Engineer: An aspartate on one helix of the target sits amid the nanobody's side chains. The target is the CRISPR-associated endoribonuclease Cas2 from Chloroflexota, or possibly one domain of it.

Target sequence: MRTLLIYDIVDDRIRGKVADLCLDYALKRLQYSAFIGDIPRTLSEELWLKISKLVLNQEHSIEMIPICAKDWADHRSSSGKPKPIPIVADDDDGWGERSDDDDQ

Starting nanobody: EVQLVESGGGVVQPGGSLRLSCVASRIISSSDPMAWYRQTPGNQRDWLATIFSGDATMYADSVKGRFTVSRDNAKNTVYLQMNSLRPEDTALYYCRDALNDYWGQGTLVTVSS

Computed backbone of the complex, before any changes:
Amino acid sequence: MRTLLIYDIVDDRIRGKVADLCLDYALKRLQYSAFIGDIPRTLSEELWLKISKLVLNQEHSIEMIPICAKDWADHRSSSGKPKPIPIVADDDDGWGERSDDDDQ
Amino acid sequence: EVQLVESGGGVVQPGGSLRLSCVASRIISSSDPMAWYRQTPGNQRDWLATIFSGDATMYADSVKGRFTVSRDNAKNTVYLQMNSLRPEDTALYYCRDALNDYWGQGTLVTVSS
Repeated sequence: MRTLLIYDIVDDRIRGKVADLCLDYALKRLQYSAFIGDIPRTLSEELWLKISKLVLNQEHSIEMIPICAKDWADHRSSSGKPKPIPIVADDDDGWGERSDDDDQ
Repeated sequence: EVQLVESGGGVVQPGGSLRLSCVASRIISSSDPMAWYRQTPGNQRDWLATIFSGDATMYADSVKGRFTVSRDNAKNTVYLQMNSLRPEDTALYYCRDALNDYWGQGTLVTVSS
């Protein structure tokens, strides 16, 4: 079953733990604080319970949305980066510089 | 507190095989999801595989068919069998107990000719 999980969690440490749980359950990151993957229903229910415990007494919002195969097959995706403006010093921002605040 | 200790890393030629072990300092429940990750310098950790209760397994696409996760509850050990190794598999490999949010220290795997 394709599952979309999206969340907004204020505390950085708790947000990182939720991201780790998503990865543990074979979800792939779509964007920061958004994960998607095919997991059995029982594992999605287990994941929901574990996340719910982590965010207890935390400022948060969480949506777990099942997506049927037909609708997922028709989804659209686009990504890109603006071209960097040339500067005299060579500034290269591609070296594994990644946000660690919710993406581990 | 559970301590996880990975072992079995080393240097191997492309196409070779290694088996990693992750031993817990005390009995972990057979229902704990146990995961393997790897990390290269300057990059985030990549999820590789998880073994769940009932020994259901899931794999990242990059390792599916080449890596196998398994566990031996009598030995309190989780394994990662890595076959058909490639230079891009060179990394520090971590074991993780997802239920208790514990990480091992890592074991280094180097794949080079």

What surrounds that aspartate?

Analyst: It is the target's D24, numbering each chain sequentially. The binder's R96 forms a salt bridge with it, A98 rests against it, Y37 hydrogen-bonds to its side chain and backbone, and T50 to its backbone. Nearby, the binder's W47, F52 and M58 cover the target's L23, Y25, A26, I39 and L43, while the binder's D61 pairs with the target's K28. All structures and binding changes here are computed, not measured.

Engineer: Each variant is compared with the parent, the best design so far. What does L99R do in CDR3?

Analyst: It makes a poorer predicted binder. L99 only grazes the target's K50, and arginine yields no reliable pose. Repulsion between positive charges is a plausible cause.

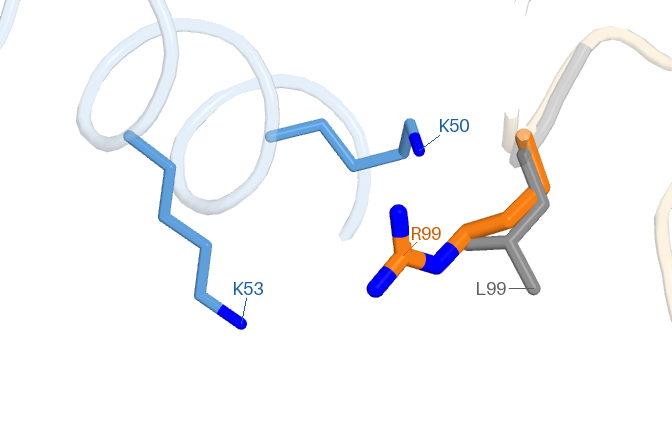
L99R on the parent's pose near target K50 and K53, with the old side chain gray, the new one orange and target residues blue. Dashes in these pictures mark polar contacts in a single prediction; a bond that most other predictions lack is treated as absent in the text.

Engineer: And F52N, in CDR2?

Analyst: By the model, it is far less likely to bind. F52 lies against the target's Y25 and L43. Small, polar asparagine probably cannot replace that ring, and the pose becomes uncertain.

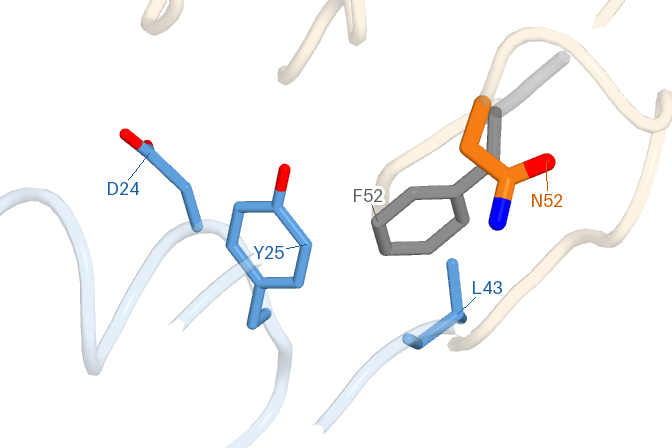
F52N on the parent's pose, with target D24, Y25 and L43.

Engineer: What about A98L in CDR3?

Analyst: A much poorer predicted binder, with no dependable pose. The alanine's methyl sits directly against the target's D24, so leucine may simply not fit.

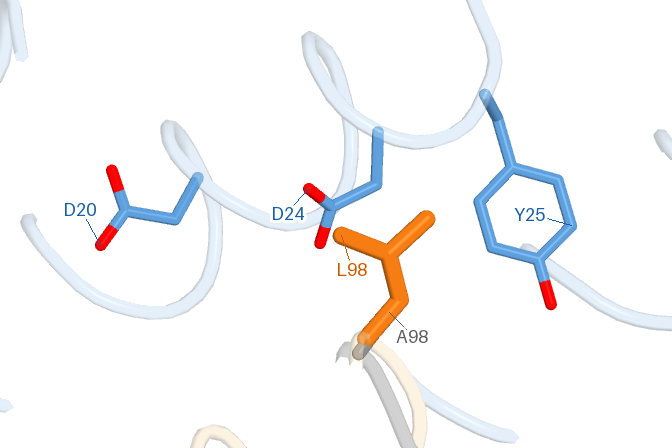
A98L on the parent's pose, with target D20, D24 and Y25.

Engineer: How does L99I fare?

Analyst: It is about as likely to bind, by the model, so the parent stays. Isoleucine lies more fully against the target's K50, and the binder's P33 meets the target's Y25, but the added contact brings no clear gain.

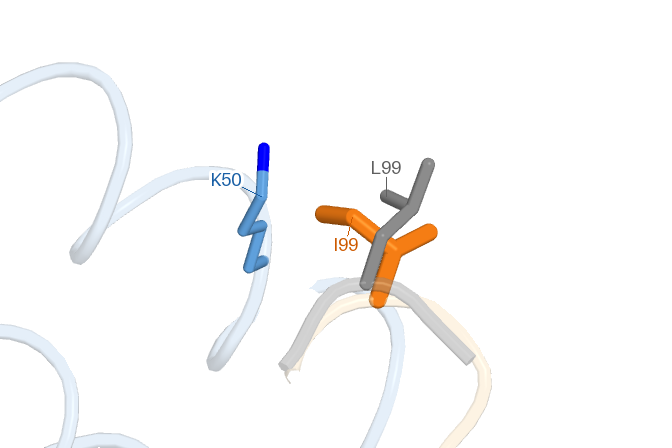
L99I beside target K50.

Engineer: A35L, in CDR1?

Analyst: The model makes it far less likely to bind and cannot place it reliably. A35 just brushes the target's D24, and a larger side chain could crowd the residues gathered there.

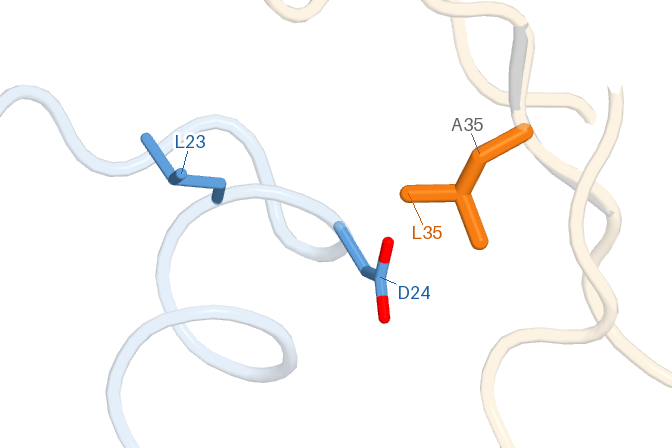
A35L on the parent's pose, with target L23 and D24.

Engineer: What comes of D101E in CDR3?

Analyst: A poorer predicted binder. D101 sits near the target's like-charged D20, whereas the longer glutamate reaches the target's K17 and forms a salt bridge. The binder's P33 also meets Y25. These contacts look favorable and do not explain the loss.

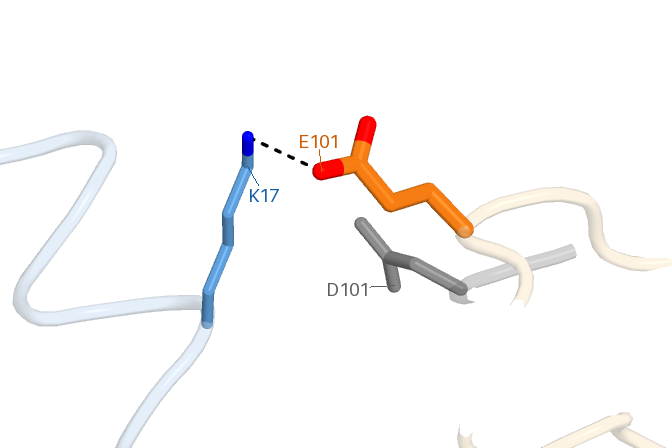
D101E beside target K17.

Engineer: And F52Y?

Analyst: This variant is more likely to bind, by the model, and becomes the parent. The ring stays against the target's Y25 and L43 and gains a hydrogen bond to the backbone of D24, presumably through the hydroxyl. The binder's P33 also settles against the target's Y25 and K50, and its M58 against L43. Adding a polar anchor without giving up the ring probably accounts for the gain.

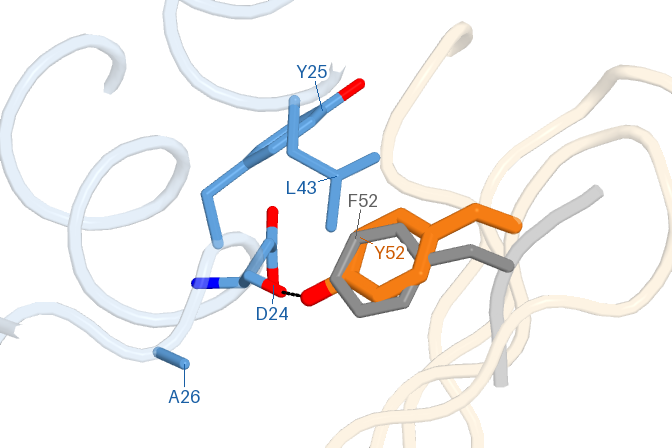
F52Y with target D24, Y25, A26 and L43.

Engineer: What about P33N in CDR1 together with R96Y in CDR3?

Analyst: The pair gives a far poorer predicted binder, with no trustworthy pose. In the parent, P33 touches the target's Y25 and K50, while R96 lies along D20 and D24 and pairs with D24's charge. Losing either could matter, and this variant cannot separate them.

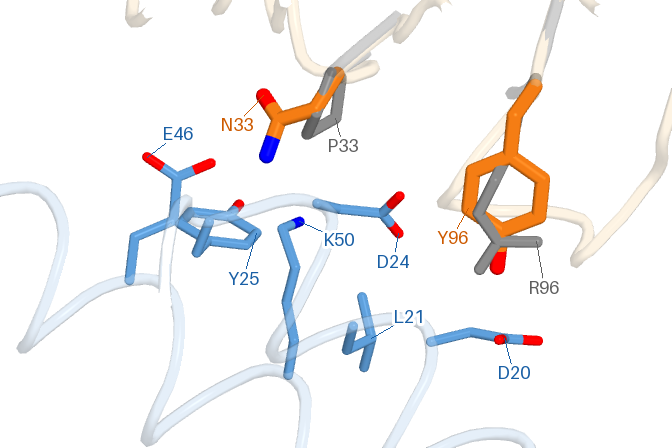
P33N and R96Y on the parent's pose, with target D20, L21, D24, Y25, E46 and K50.

Engineer: Y52R with A98N?

Analyst: Much less likely to bind, by the model, and the pose is unresolved. The edits remove the ring from the target's Y25 and L43 and enlarge the side chain pressed against D24. Either could be responsible.

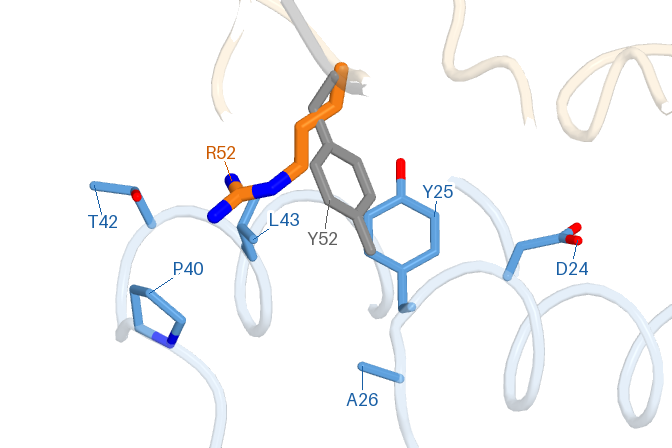
Y52R on the parent's pose, with target D24, Y25, A26, P40, T42 and L43.

Engineer: How about S53G and A56Q, both in CDR2?

Analyst: Together they make a better predicted binder, and both carry forward. S53 only skims the target's E46, and glycine makes no lasting contact. A56 has no steady partner, but the longer glutamine reaches the target's L43. That extra coverage may help, as may glycine's backbone freedom, but neither edit can be credited alone.

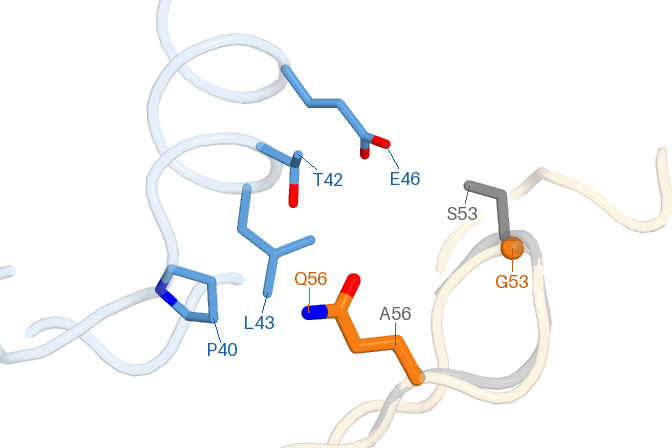
S53G and A56Q with target P40, T42, L43 and E46.

Engineer: What happens with Y52G and R96S?

Analyst: The variant is a much poorer predicted binder and finds no convincing pose. It gives up both the ring on the target's Y25 and L43 and the salt bridge to D24. Such small replacements probably leave gaps.

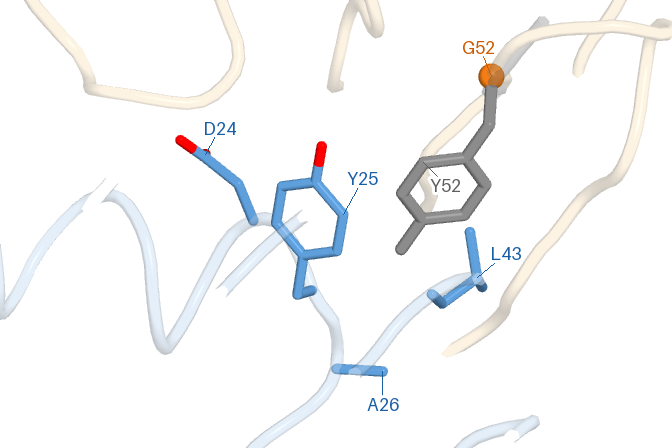
Y52G on the parent's pose, with target D24, Y25, A26 and L43.

Engineer: And Y52M alone?

Analyst: By the model, it is far less likely to bind, with no settled pose. Methionine is hydrophobic but has neither a flat face for the target's Y25 and L43 nor a hydroxyl for D24's backbone. Since phenylalanine supports a pose, the ring seems the greater loss.

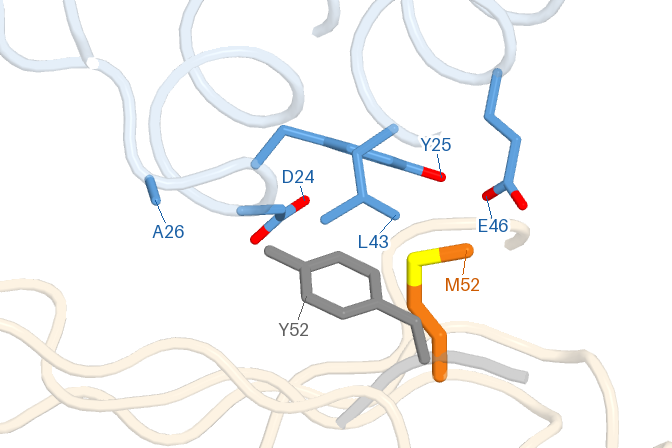
Y52M on the parent's pose, with target D24, Y25, A26, L43 and E46.

Engineer: What does R96H do?

Analyst: It leaves a poorer predicted binder. Histidine hydrogen-bonds to the target's D24, and the binder's T50 gains contact there, but the salt bridge and the contact with D20 disappear. A shorter, mostly neutral side chain seems only a partial substitute beside these acids.

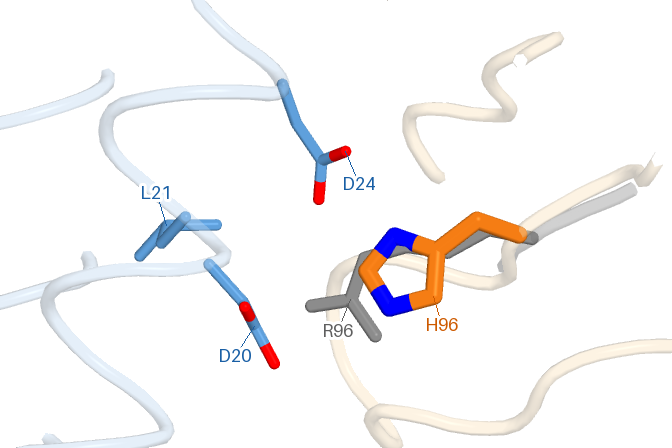
R96H with target D20, L21 and D24.

Engineer: A98V?

Analyst: The model rates it much less likely to bind and offers no reliable pose. Valine is only modestly larger than alanine, so, taken with leucine, it suggests very little room against the target's D24.

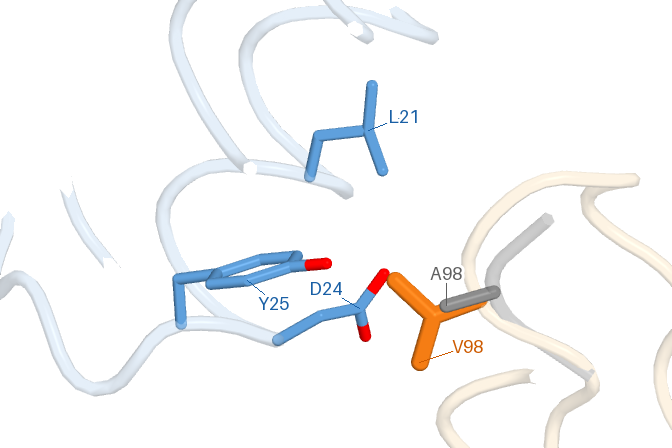
A98V on the parent's pose, with target L21, D24 and Y25.

Engineer: And R96F?

Analyst: That is a far poorer predicted binder, with its placement in doubt. Phenylalanine offers the target's D24 neither arginine's charge nor histidine's hydrogen bond, which may explain the larger loss.

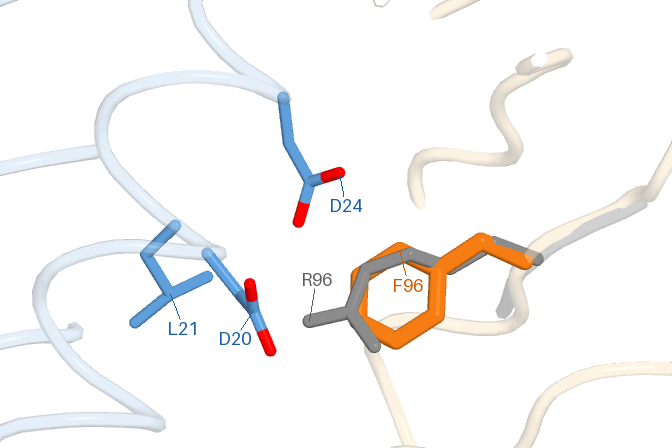
R96F on the parent's pose, with target D20, L21 and D24.

Engineer: What about Y52L with R96K?

Analyst: It is far less likely to bind, by the model, and no firm pose emerges. Leucine lacks the ring that covers the target's Y25 and L43. Lysine keeps a positive charge for D24 but lacks arginine's broad hydrogen-bonding tip. With both changed, whether lysine alone would serve stays open.

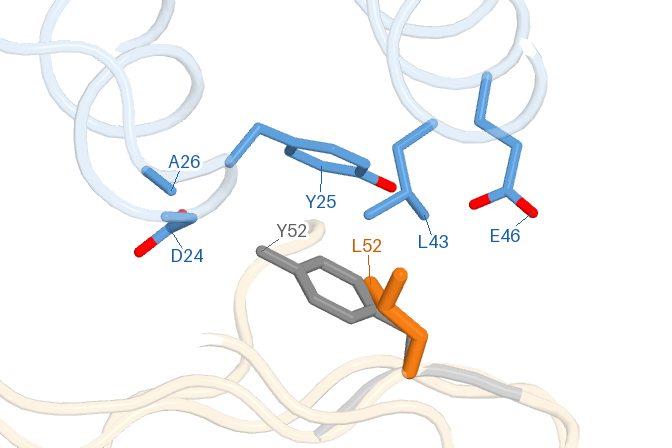
Y52L on the parent's pose, with target D24, Y25, A26, L43 and E46.

Engineer: P33T with R96I?

Analyst: A much poorer predicted binder, this time in a different pose. The binder's position 33 leaves the target's Y25 and K50 to touch and hydrogen-bond with D38, and position 96 trades D20 and D24 for P40. These contacts belong to the shifted arrangement and apparently do not make up for those lost.

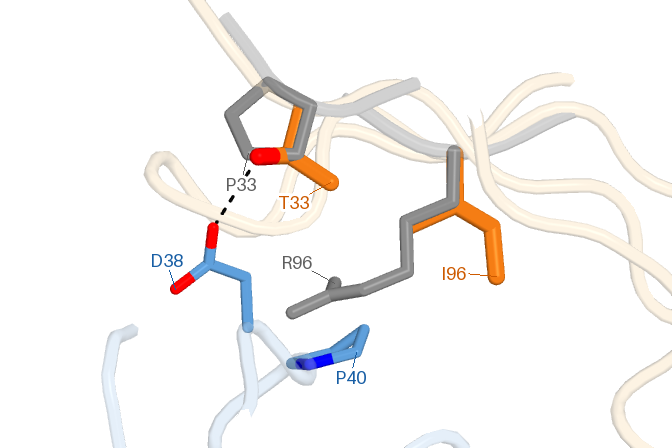
P33T and R96I with target D38 and P40, the old binder laid onto the new pose.

Engineer: And L99E?

Analyst: By the model, this one is more likely to bind, and it becomes the parent. Where leucine only grazes the target's K50, glutamate forms a salt bridge with it. Charge would explain the pattern here: positive arginine hurts, neutral isoleucine changes little and negative glutamate helps.

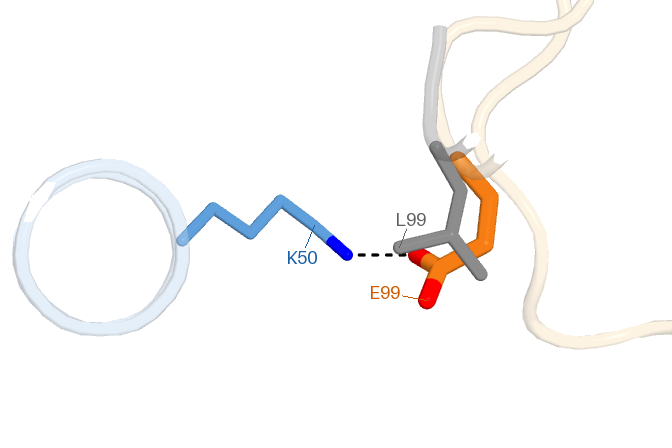
L99E beside target K50.

Engineer: Which design comes out best overall?

Analyst: The one carrying F52Y, S53G, A56Q and L99E. It is a far better predicted binder than the start, and its interface is modelled with confidence.

Final nanobody: EVQLVESGGGVVQPGGSLRLSCVASRIISSSDPMAWYRQTPGNQRDWLATIYGGDQTMYADSVKGRFTVSRDNAKNTVYLQMNSLRPEDTALYYCRDAENDYWGQGTLVTVSS

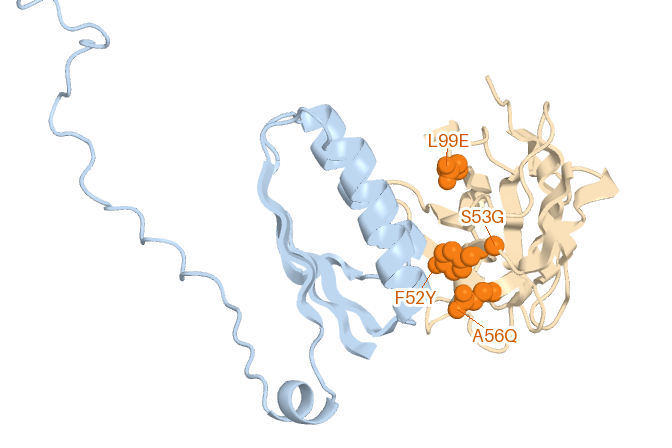
The whole final complex, with the target pale blue, the binder pale orange and side chains that differ from the start as orange spheres.

Engineer: So what does this target want from a binder?

Analyst: The predictions favor a close, polar fit around the target's D24: arginine at binder position 96 for the salt bridge, hydrogen bonds from Y37, T50 and Y52, and small alanines at 35 and 98. The target's Y25 and L43 suit an aromatic ring at 52, preferably tyrosine, flanked by the binder's P33, M58 and Q56, the last introduced along with G53. The binder's W47 covers L23 and A26, and its acidic D61 and E99 meet the target's K28 and K50. Y37, W47, T50, M58 and D61 are never edited, so their roles rest on modelled contacts alone.

The predictions disfavor extra bulk at 35 or 98, losing the ring at 52, a neutral side chain at 96 and a positive charge at 99. They also disfavor glutamate at 101 despite its salt bridge, so a new contact alone is no reason to keep an edit.